A surface that mixes aromatic and aliphatic side chains with charges of both signs requires a binder to cover nonpolar patches without leaving polar groups unpaired. This was the problem posed to a nanobody by a cupin domain-containing protein from Shewanella. All structures, and all effects on binding, were computational judgments from a model's assessment of the interface, not measurements.

Target sequence: MIHSTLGPFQINKAVVHATINEFWYVLEGNGEIWRDNGAENKVTTLVAGTSIDIPQGTAFQYRNVSNKELKFICITMPPWPSDSEASYIDSGKWTPTV

Starting nanobody: DVQLVESGGGSVQAGGSLRLSCAASGKTFDINIMGWFRQAPGKEREGVAAGLTYDGSTYYADSVKGRFTVSLDNAENTVYLQMNSLKPEDTALYYCAAQVVHHYRRLLAGNYDYWGQGTQVTVSS

Predicted complex (target, then binder):
């Protein structure tokens, strides 16, 4: 389990996981998550109480769209296997700032 | 901001043990991962071990698995590295690091935001 904080207007790198699923629960702030499973993609608003499901093989990227911190918890299922699990990709929705 | 101070380095004979400590201060509630890295002369800095602050999960480089143990004391904002069965190849400057902006790779130095000054570990034959 990870507690993640993203600062005002920051944009994280786009990534895809080889084997795991993720579940997010947003604690505070305002953000957006882009998800692309190869057949469709969408952008979902992140606010306190938002639940996000990221199935294995889904490319995703998130950003903070406000002047306040974006905070959420992230759970991997199964537990994080190794650093080879995550592949950073150049073809995300936004240009990363972090 | 986060400040990190390592201690516990020193010289030891091969087969010996050392315990490193790293005390974190400042905005420590935002820390996701505490990591240990090392750099030997003429070599690149490499990840050694990492611990997740919220669930206590730990990750190790293959070269240290079974010999090194990372542990976290969240009440004291301190991370430890217990190093057993030390080898001359473990001789390096050891750094404590903290991740605040979450990135997935646990042992990649570029994914850490704050760094200590380092503590020397020397293992003699």
């Amino acid at each position: 389990m990870i507690h993640s904080t993203l600062g005002p207007f920051q944009i994280n790198k786009a990534v895809v996981h080889a084997t795991i699923n993720e579940f997010w629960y947003v604690l505070e702030g305002n953000g957006e998550i882009w998800r692309d499973n190869g057949a469709e993609n969408k952008v979902t608003t992140l606010v306190a109480g938002t639940s996000i499901d990221i199935p294995q093989g889904t490319a995703f990227q998130y950003r903070n769209v406000s002047n306040k911190e974006l905070k959420f918890i992230c759970i991997t299922m199964p537990p994080w296997p190794s650093d080879s699990e995550a592949s950073y990709i150049d073809s995300g929705k936004w240009t990363p700032t972090v | 901001d986060v400040q990190l101070v390592e201690s516990g380095g020193g010289s030891v004979q091969a087969g010996g043990s050392l315990r490193l400590s790293c005390a974190a201060s400042g905005k420590t509630f935002d820390i996701n991962i505490m990591g240990w890295f090392r750099q030997a002369p003429g070599k690149e800095r490499e990840g050694v071990a990492a611990g997740l602050t919220y669930d206590g999960s730990t990750y190790y480089a293959d070269s240290v698995k079974g010999r090194f143990t990372v542990s976290l004391d969240n009440a004291e904002n301190t991370v430890y590295l217990q190093m057993n069965s030390l080898k001359p190849e473990d001789t390096a400057l050891y750094y404590c690091a903290a991740q605040v902006v979450h990135h997935y790779r646990r042992l990649l130095a570029g994914n850490y935001d704050y760094w200590g000054q380092g503590t020397q570990v020397t293992v003699s034959s």

Numbering is sequential along each chain rather than by an antibody scheme. Every replacement was made in the nanobody and compared with the template, the best design up to that step.

In step 1, upon D55L in CDR2, the complex was predicted to form less readily. Asp55 had lain against target Met1 and hydrogen-bonded to its backbone. A leucine side chain cannot make that bond, which may explain why the variant had no reliable pose.

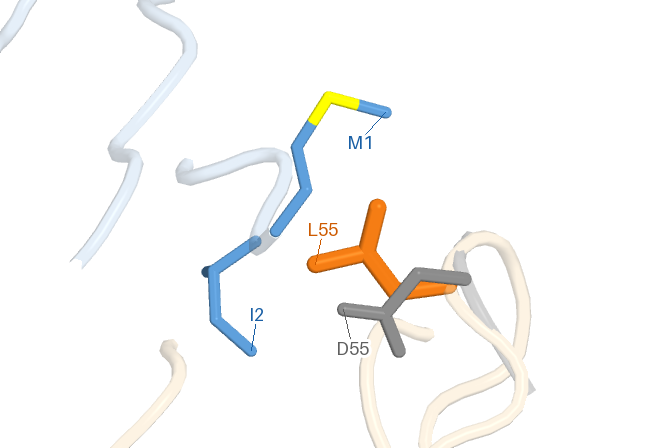
D55L overlaid on the template's pose near Met1 and Ile2, with the old side chain gray, the new one orange and target residues blue. Throughout, dashed lines are the polar contacts of just the one model drawn; the text goes by what most predictions agree on, which may be fewer bonds.

Step 2 made R106G in CDR3, which was expected to fall behind the template if tested. Arg106 had rested on target Trp80 while its backbone bonded to Asp83. The variant's position was uncertain; glycine presumably gave up the packing and loosened the loop.

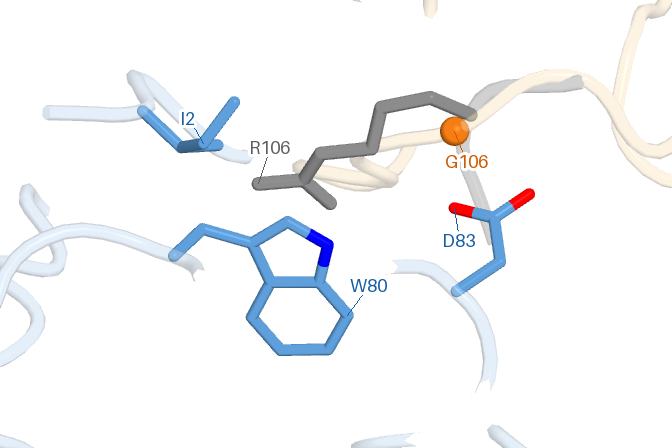
R106G overlaid on the template's pose near target Ile2, Trp80 and Asp83.

Step 3 combined F29S and D30S in CDR1 with V101G in CDR3, and the modelled hold was looser. Phe29 had lacked a steady contact, Asp30 had formed a salt bridge with target Lys71 close to the like-charged Glu69, and Val101 had touched target Val98. No dependable pose emerged, and the three effects could not be separated.

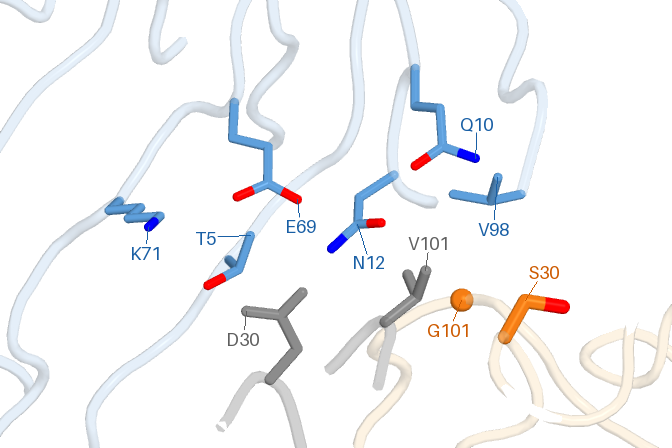
V101G and D30S with target Thr5, Gln10, Asn12, Glu69, Lys71 and Val98.

Given N111D in CDR3 at step 4, the model expected improved binding. Asn111 had only grazed target Tyr88, whereas aspartate packed against it, hydrogen-bonded to it and formed a salt bridge with Lys13. A carboxylate appeared well suited to these two donors. Binder His102 and His103 also gained contacts, while Tyr104 lost target Glu22 and Ala86. This variant became the template.

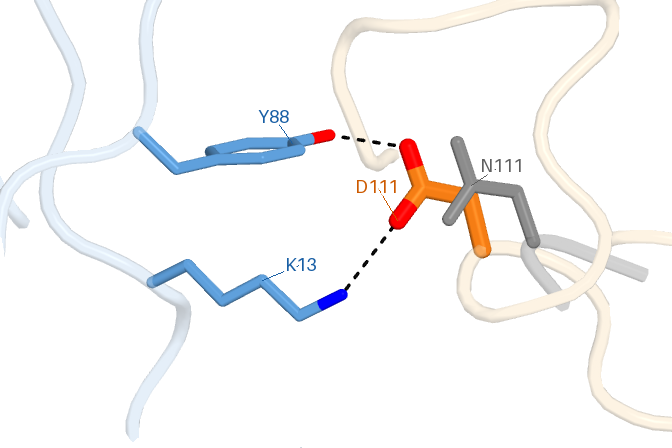
N111D with target Lys13 and Tyr88.

Upon R105S in CDR3 at step 5, predicted complex formation was poorer. Arg105 had hydrogen-bonded to the backbone of target Asp83 and Ala86 and lain against Asp83 and Tyr88. Serine was probably too short to span these residues, and the binding mode was unresolved.

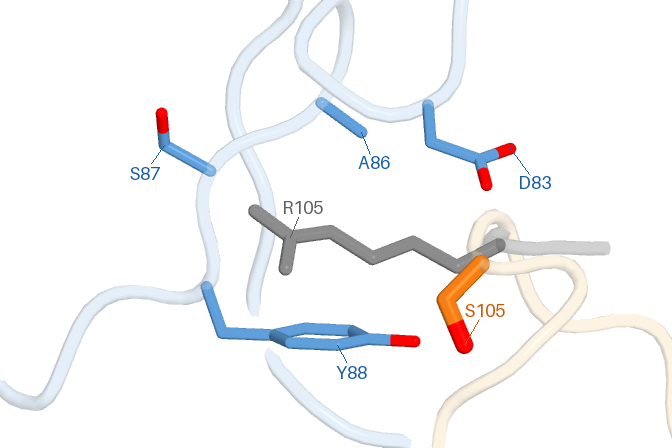
R105S with target Asp83, Ala86, Ser87 and Tyr88.

Step 6 introduced V101L, which was forecast to trail the template. Val101 had only brushed target Thr5, Leu6, Gln10, Asn12 and Val98. The leucine variant could not be placed with confidence, perhaps because these neighbors left little room for a larger side chain.

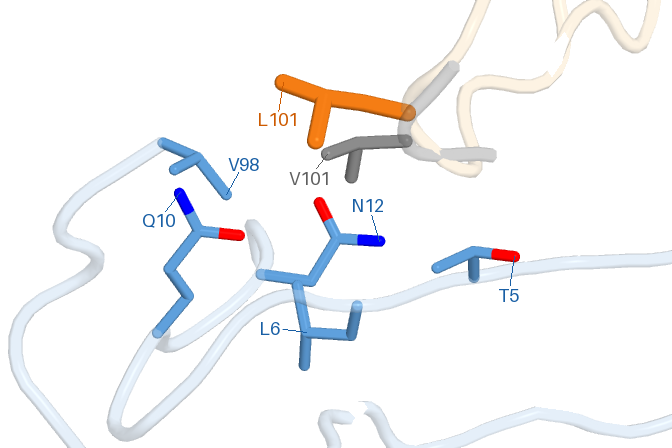
V101L with target Thr5, Leu6, Gln10, Asn12 and Val98.

With N32T in CDR1, D55E and R106L, step 7 gave a much looser predicted hold. Asn32 had packed on target Ile2, Asp55 had bonded to the Met1 backbone, and Arg106 had engaged Trp80 and Asp83. All three CDRs changed at once, so the lack of a settled pose could not be traced to one.

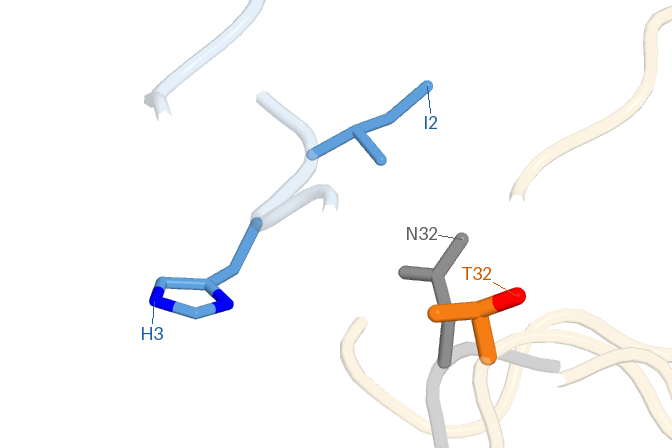
N32T with target Ile2 and His3.

Given R105L and R106G at step 8, the model expected greatly diminished binding and found no convincing pose. Both arginines had engaged target Asp83, with Arg105 also reaching Ala86 and Tyr88, and Arg106 reaching Trp80. Removing two positive charges beside an acidic loop was plausibly costly.

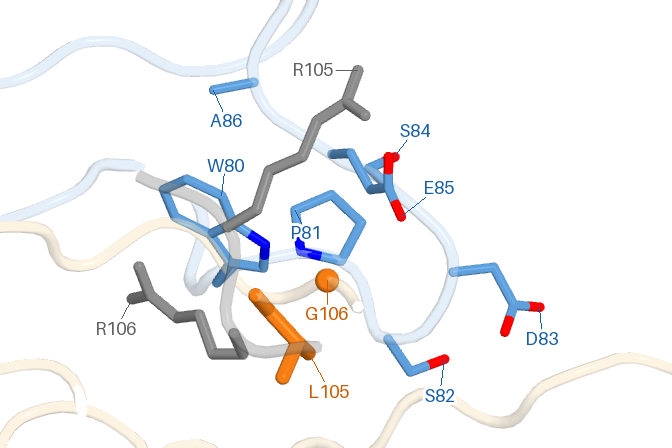
R105L and R106G with the target segment from Trp80 to Ala86.

Upon R105T and R106G at step 9, the complex was computed to form far less readily. The same arginine contacts were at stake, and the pose was again unreliable. A small polar residue at 105 thus did not rescue the pairing with glycine at 106.

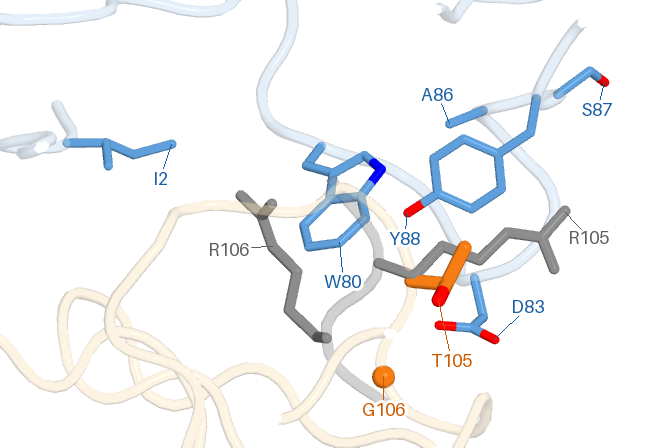
R105T and R106G with target Ile2, Trp80, Asp83, Ala86, Ser87 and Tyr88.

Step 10 paired L108M and G110E in CDR3, and the variant was predicted to come out ahead. Leu108 had skimmed target Asp83 and Tyr88; the more flexible methionine settled against Asp83. Glu110, like the glycine before it, hardly touched Lys13, though it also brushed Tyr88. Elsewhere, binder Val100 gained a backbone-to-backbone bond with target Thr5, and Asp30 and Ile33 gained packing, while Asp111 lost its salt bridge and Arg105 its bond to Ala86. Neither replacement could be credited alone, and both entered the template.

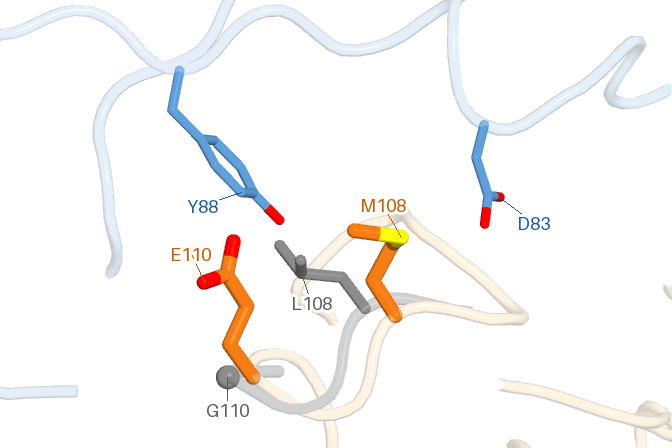
L108M and G110E with target Asp83 and Tyr88.

With R105L and M108K at step 11, the modelled hold was far looser. Arg105 had lain across target Asp83, Ala86 and Tyr88, and Met108 against Asp83. Although lysine might have paired with that aspartate, no trustworthy pose resulted.

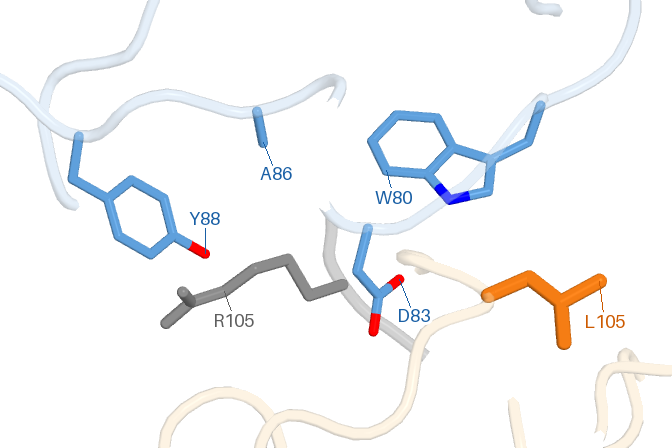
R105L overlaid on the template's pose near target Trp80, Asp83, Ala86 and Tyr88.

Given R106H at step 12, binding was expected to diminish. Histidine retained both the packing on target Trp80 and the backbone bond to Asp83, so local contacts did not explain the result. Farther away, binder Ile33 lost contact with target Ile2, and Tyr104 with Tyr88.

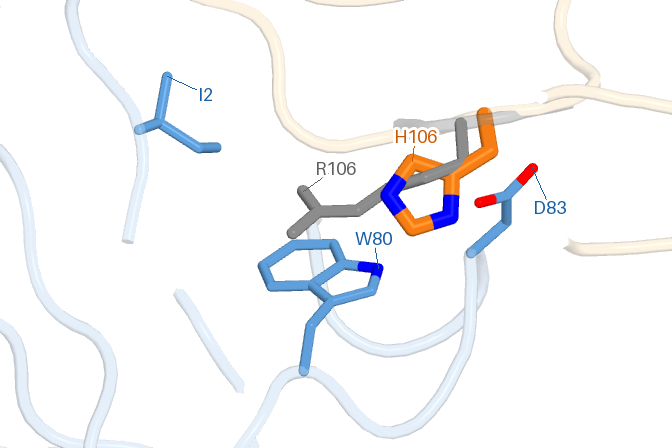
R106H with target Ile2, Trp80 and Asp83.

Upon D30S, R106G and M108K at step 13, the complex was predicted to form much less readily, and its geometry was uncertain. Asp30 had touched target Thr5 and paired with Lys71, Arg106 had covered Trp80, and Met108 had met Asp83. The outcome was consistent with earlier losses involving R106G but did not isolate it.

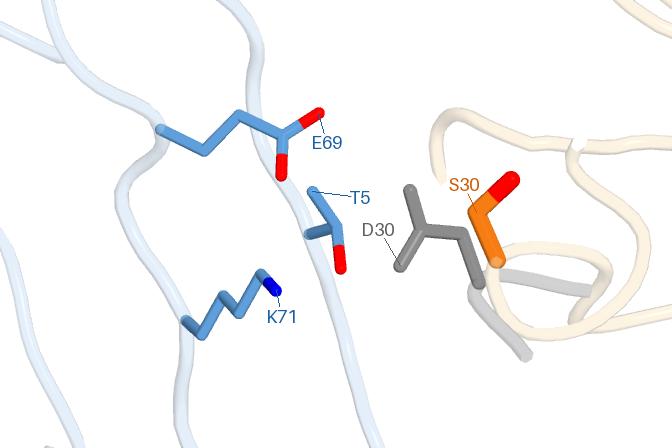
D30S with target Thr5, Glu69 and Lys71.

Step 14 made D30S and V101G, a pair expected to place behind the template. Serine removed the like-charge encounter with target Glu69 but also the Lys71 salt bridge, and made no steady contact. Glycine gave up the packing of Val101 on Leu6 and merely grazed Thr5. Binder Lys27, Ile33 and Asp55 also lost interactions, suggesting that contacts were shed without compensation.

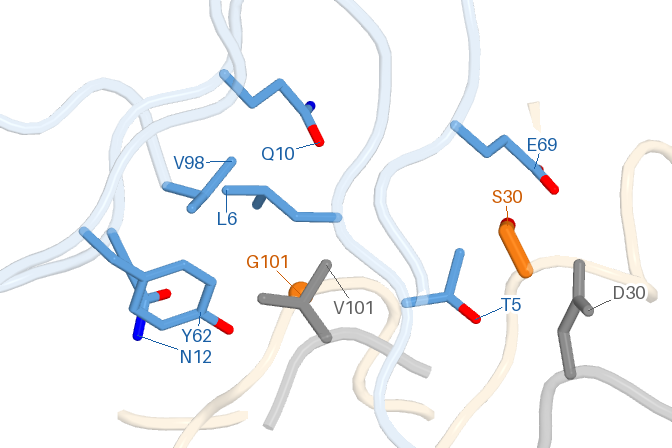
V101G and D30S with target Thr5, Leu6, Gln10, Asn12, Tyr62, Glu69 and Val98.

With F29S, D30S and R106G at step 15, the computed hold was much looser. Phe29 had only brushed target His3, but Asp30 and Arg106 had engaged Lys71 and Trp80 in separate regions. Shortening both may have left too little to define a pose, and none was firmly assigned.

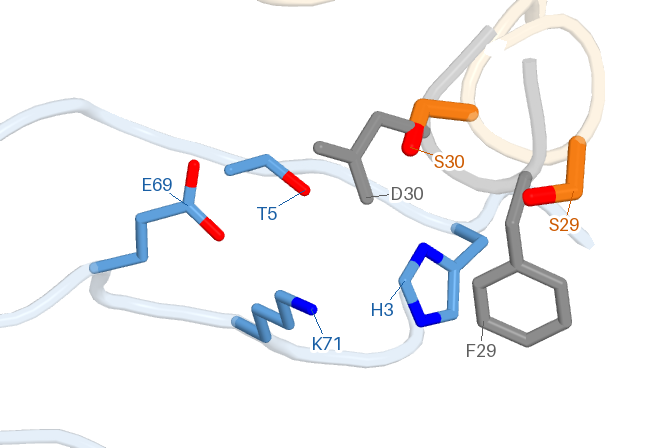
D30S and F29S with target His3, Thr5, Glu69 and Lys71.

Given D30S, V101G and R105L at step 16, the model expected greatly improved binding, and the nanobody shifted on the target. Gly101 exchanged packing on Leu6 for a backbone hydrogen bond to Asn12. Where Arg105 had packed on Asp83, Ala86 and Tyr88, Leu105 bonded through its backbone to Trp80 and Ser82. Ser30 lacked the Lys71 salt bridge and made only glancing contacts. Binder Phe29 now rested on Pro8 and Glu69, and Asn32 moved from Ile2 and His3 to the Thr5 backbone.

Only R105L distinguished this variant from step 14, yet it had accompanied large predicted losses in steps 8 and 11. Its benefit therefore appeared to depend on context, perhaps on smaller residues at 30 and 101 permitting the shift while Arg106 remained. All three replacements were carried forward.

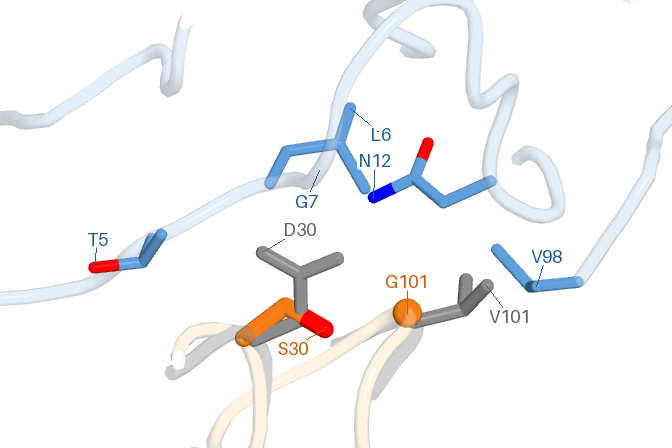
V101G and D30S, with the previous binder overlaid on the new pose, near target Thr5, Leu6, Gly7, Asn12 and Val98.

Upon L52I in CDR2, L105D and D111Q at step 17, predicted complex formation was far poorer, with no secure pose. Leu52 had scarcely touched target Ile2, Leu105 had bonded to Trp80 and Ser82, and Asp111 to Tyr88. Aspartate at 105 may have been repelled by target Asp83, although its effect was not isolated.

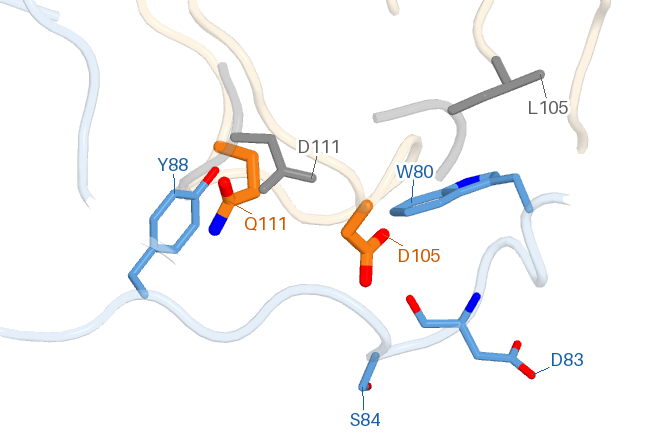
L105D and D111Q overlaid on the template's pose near target Trp80, Asp83, Ser84 and Tyr88.

Step 18 combined F29S and L105G, and the variant was forecast to fall far behind. Serine could not reproduce the ring packing of Phe29 on target Pro8 and Glu69. Glycine could in principle keep the backbone bonds of Leu105, but may have made the loop too mobile. The pose was left undetermined.

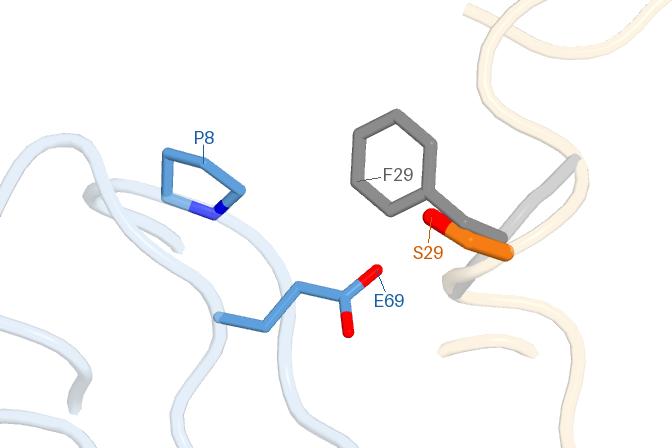
F29S overlaid on the template's pose near target Pro8 and Glu69.

The best design overall came from step 16 and carried D30S, V101G, R105L, L108M, G110E and N111D. It was predicted to bind far better than the starting nanobody, through a confidently modelled interface.

Final nanobody: DVQLVESGGGSVQAGGSLRLSCAASGKTFSINIMGWFRQAPGKEREGVAAGLTYDGSTYYADSVKGRFTVSLDNAENTVYLQMNSLKPEDTALYYCAAQVGHHYLRLMAEDYDYWGQGTQVTVSS

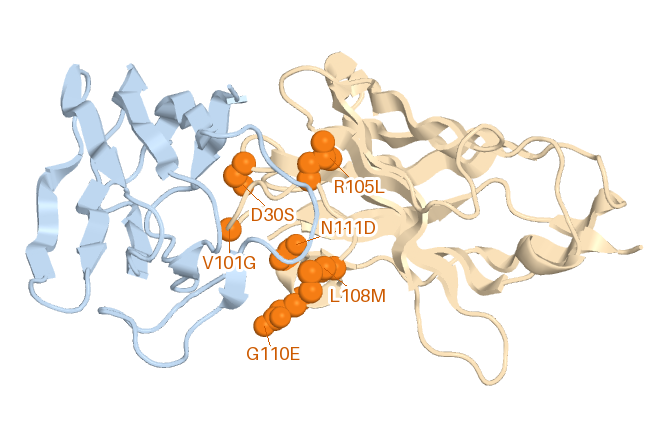
The final complex, with the target pale blue, the binder pale orange and side chains that differ from the start as orange spheres.

Against this target, the predictions favored an interface carried mainly by CDR3. Three ring-bearing residues, never varied, formed its center: His102 against target Asn12, Lys13, Val15 and Tyr88, His103 against Ile2, Ser4 and Phe72, and Tyr104 against His17, Trp80 and Ala86. Arginine was preferred at 106, where it bonded to the backbone of Asp83 and Ala86, and aspartate at 111 as a partner for Tyr88, on which Glu110 also packed. Glycine at 101 and leucine at 105 supplied backbone hydrogen bonds, but were favored only in combination with each other and Ser30. Outside CDR3, the final pose used aromatic side chains at 29, 54 and 59, against target Pro8, His3 and Ser82 respectively, and Asn32 against the Thr5 backbone.

The predictions disfavored every variant that replaced Arg106, Phe29 or Asp55, as well as added bulk at 101 and serine, threonine, aspartate or glycine at 105, although many of these were examined only alongside other replacements.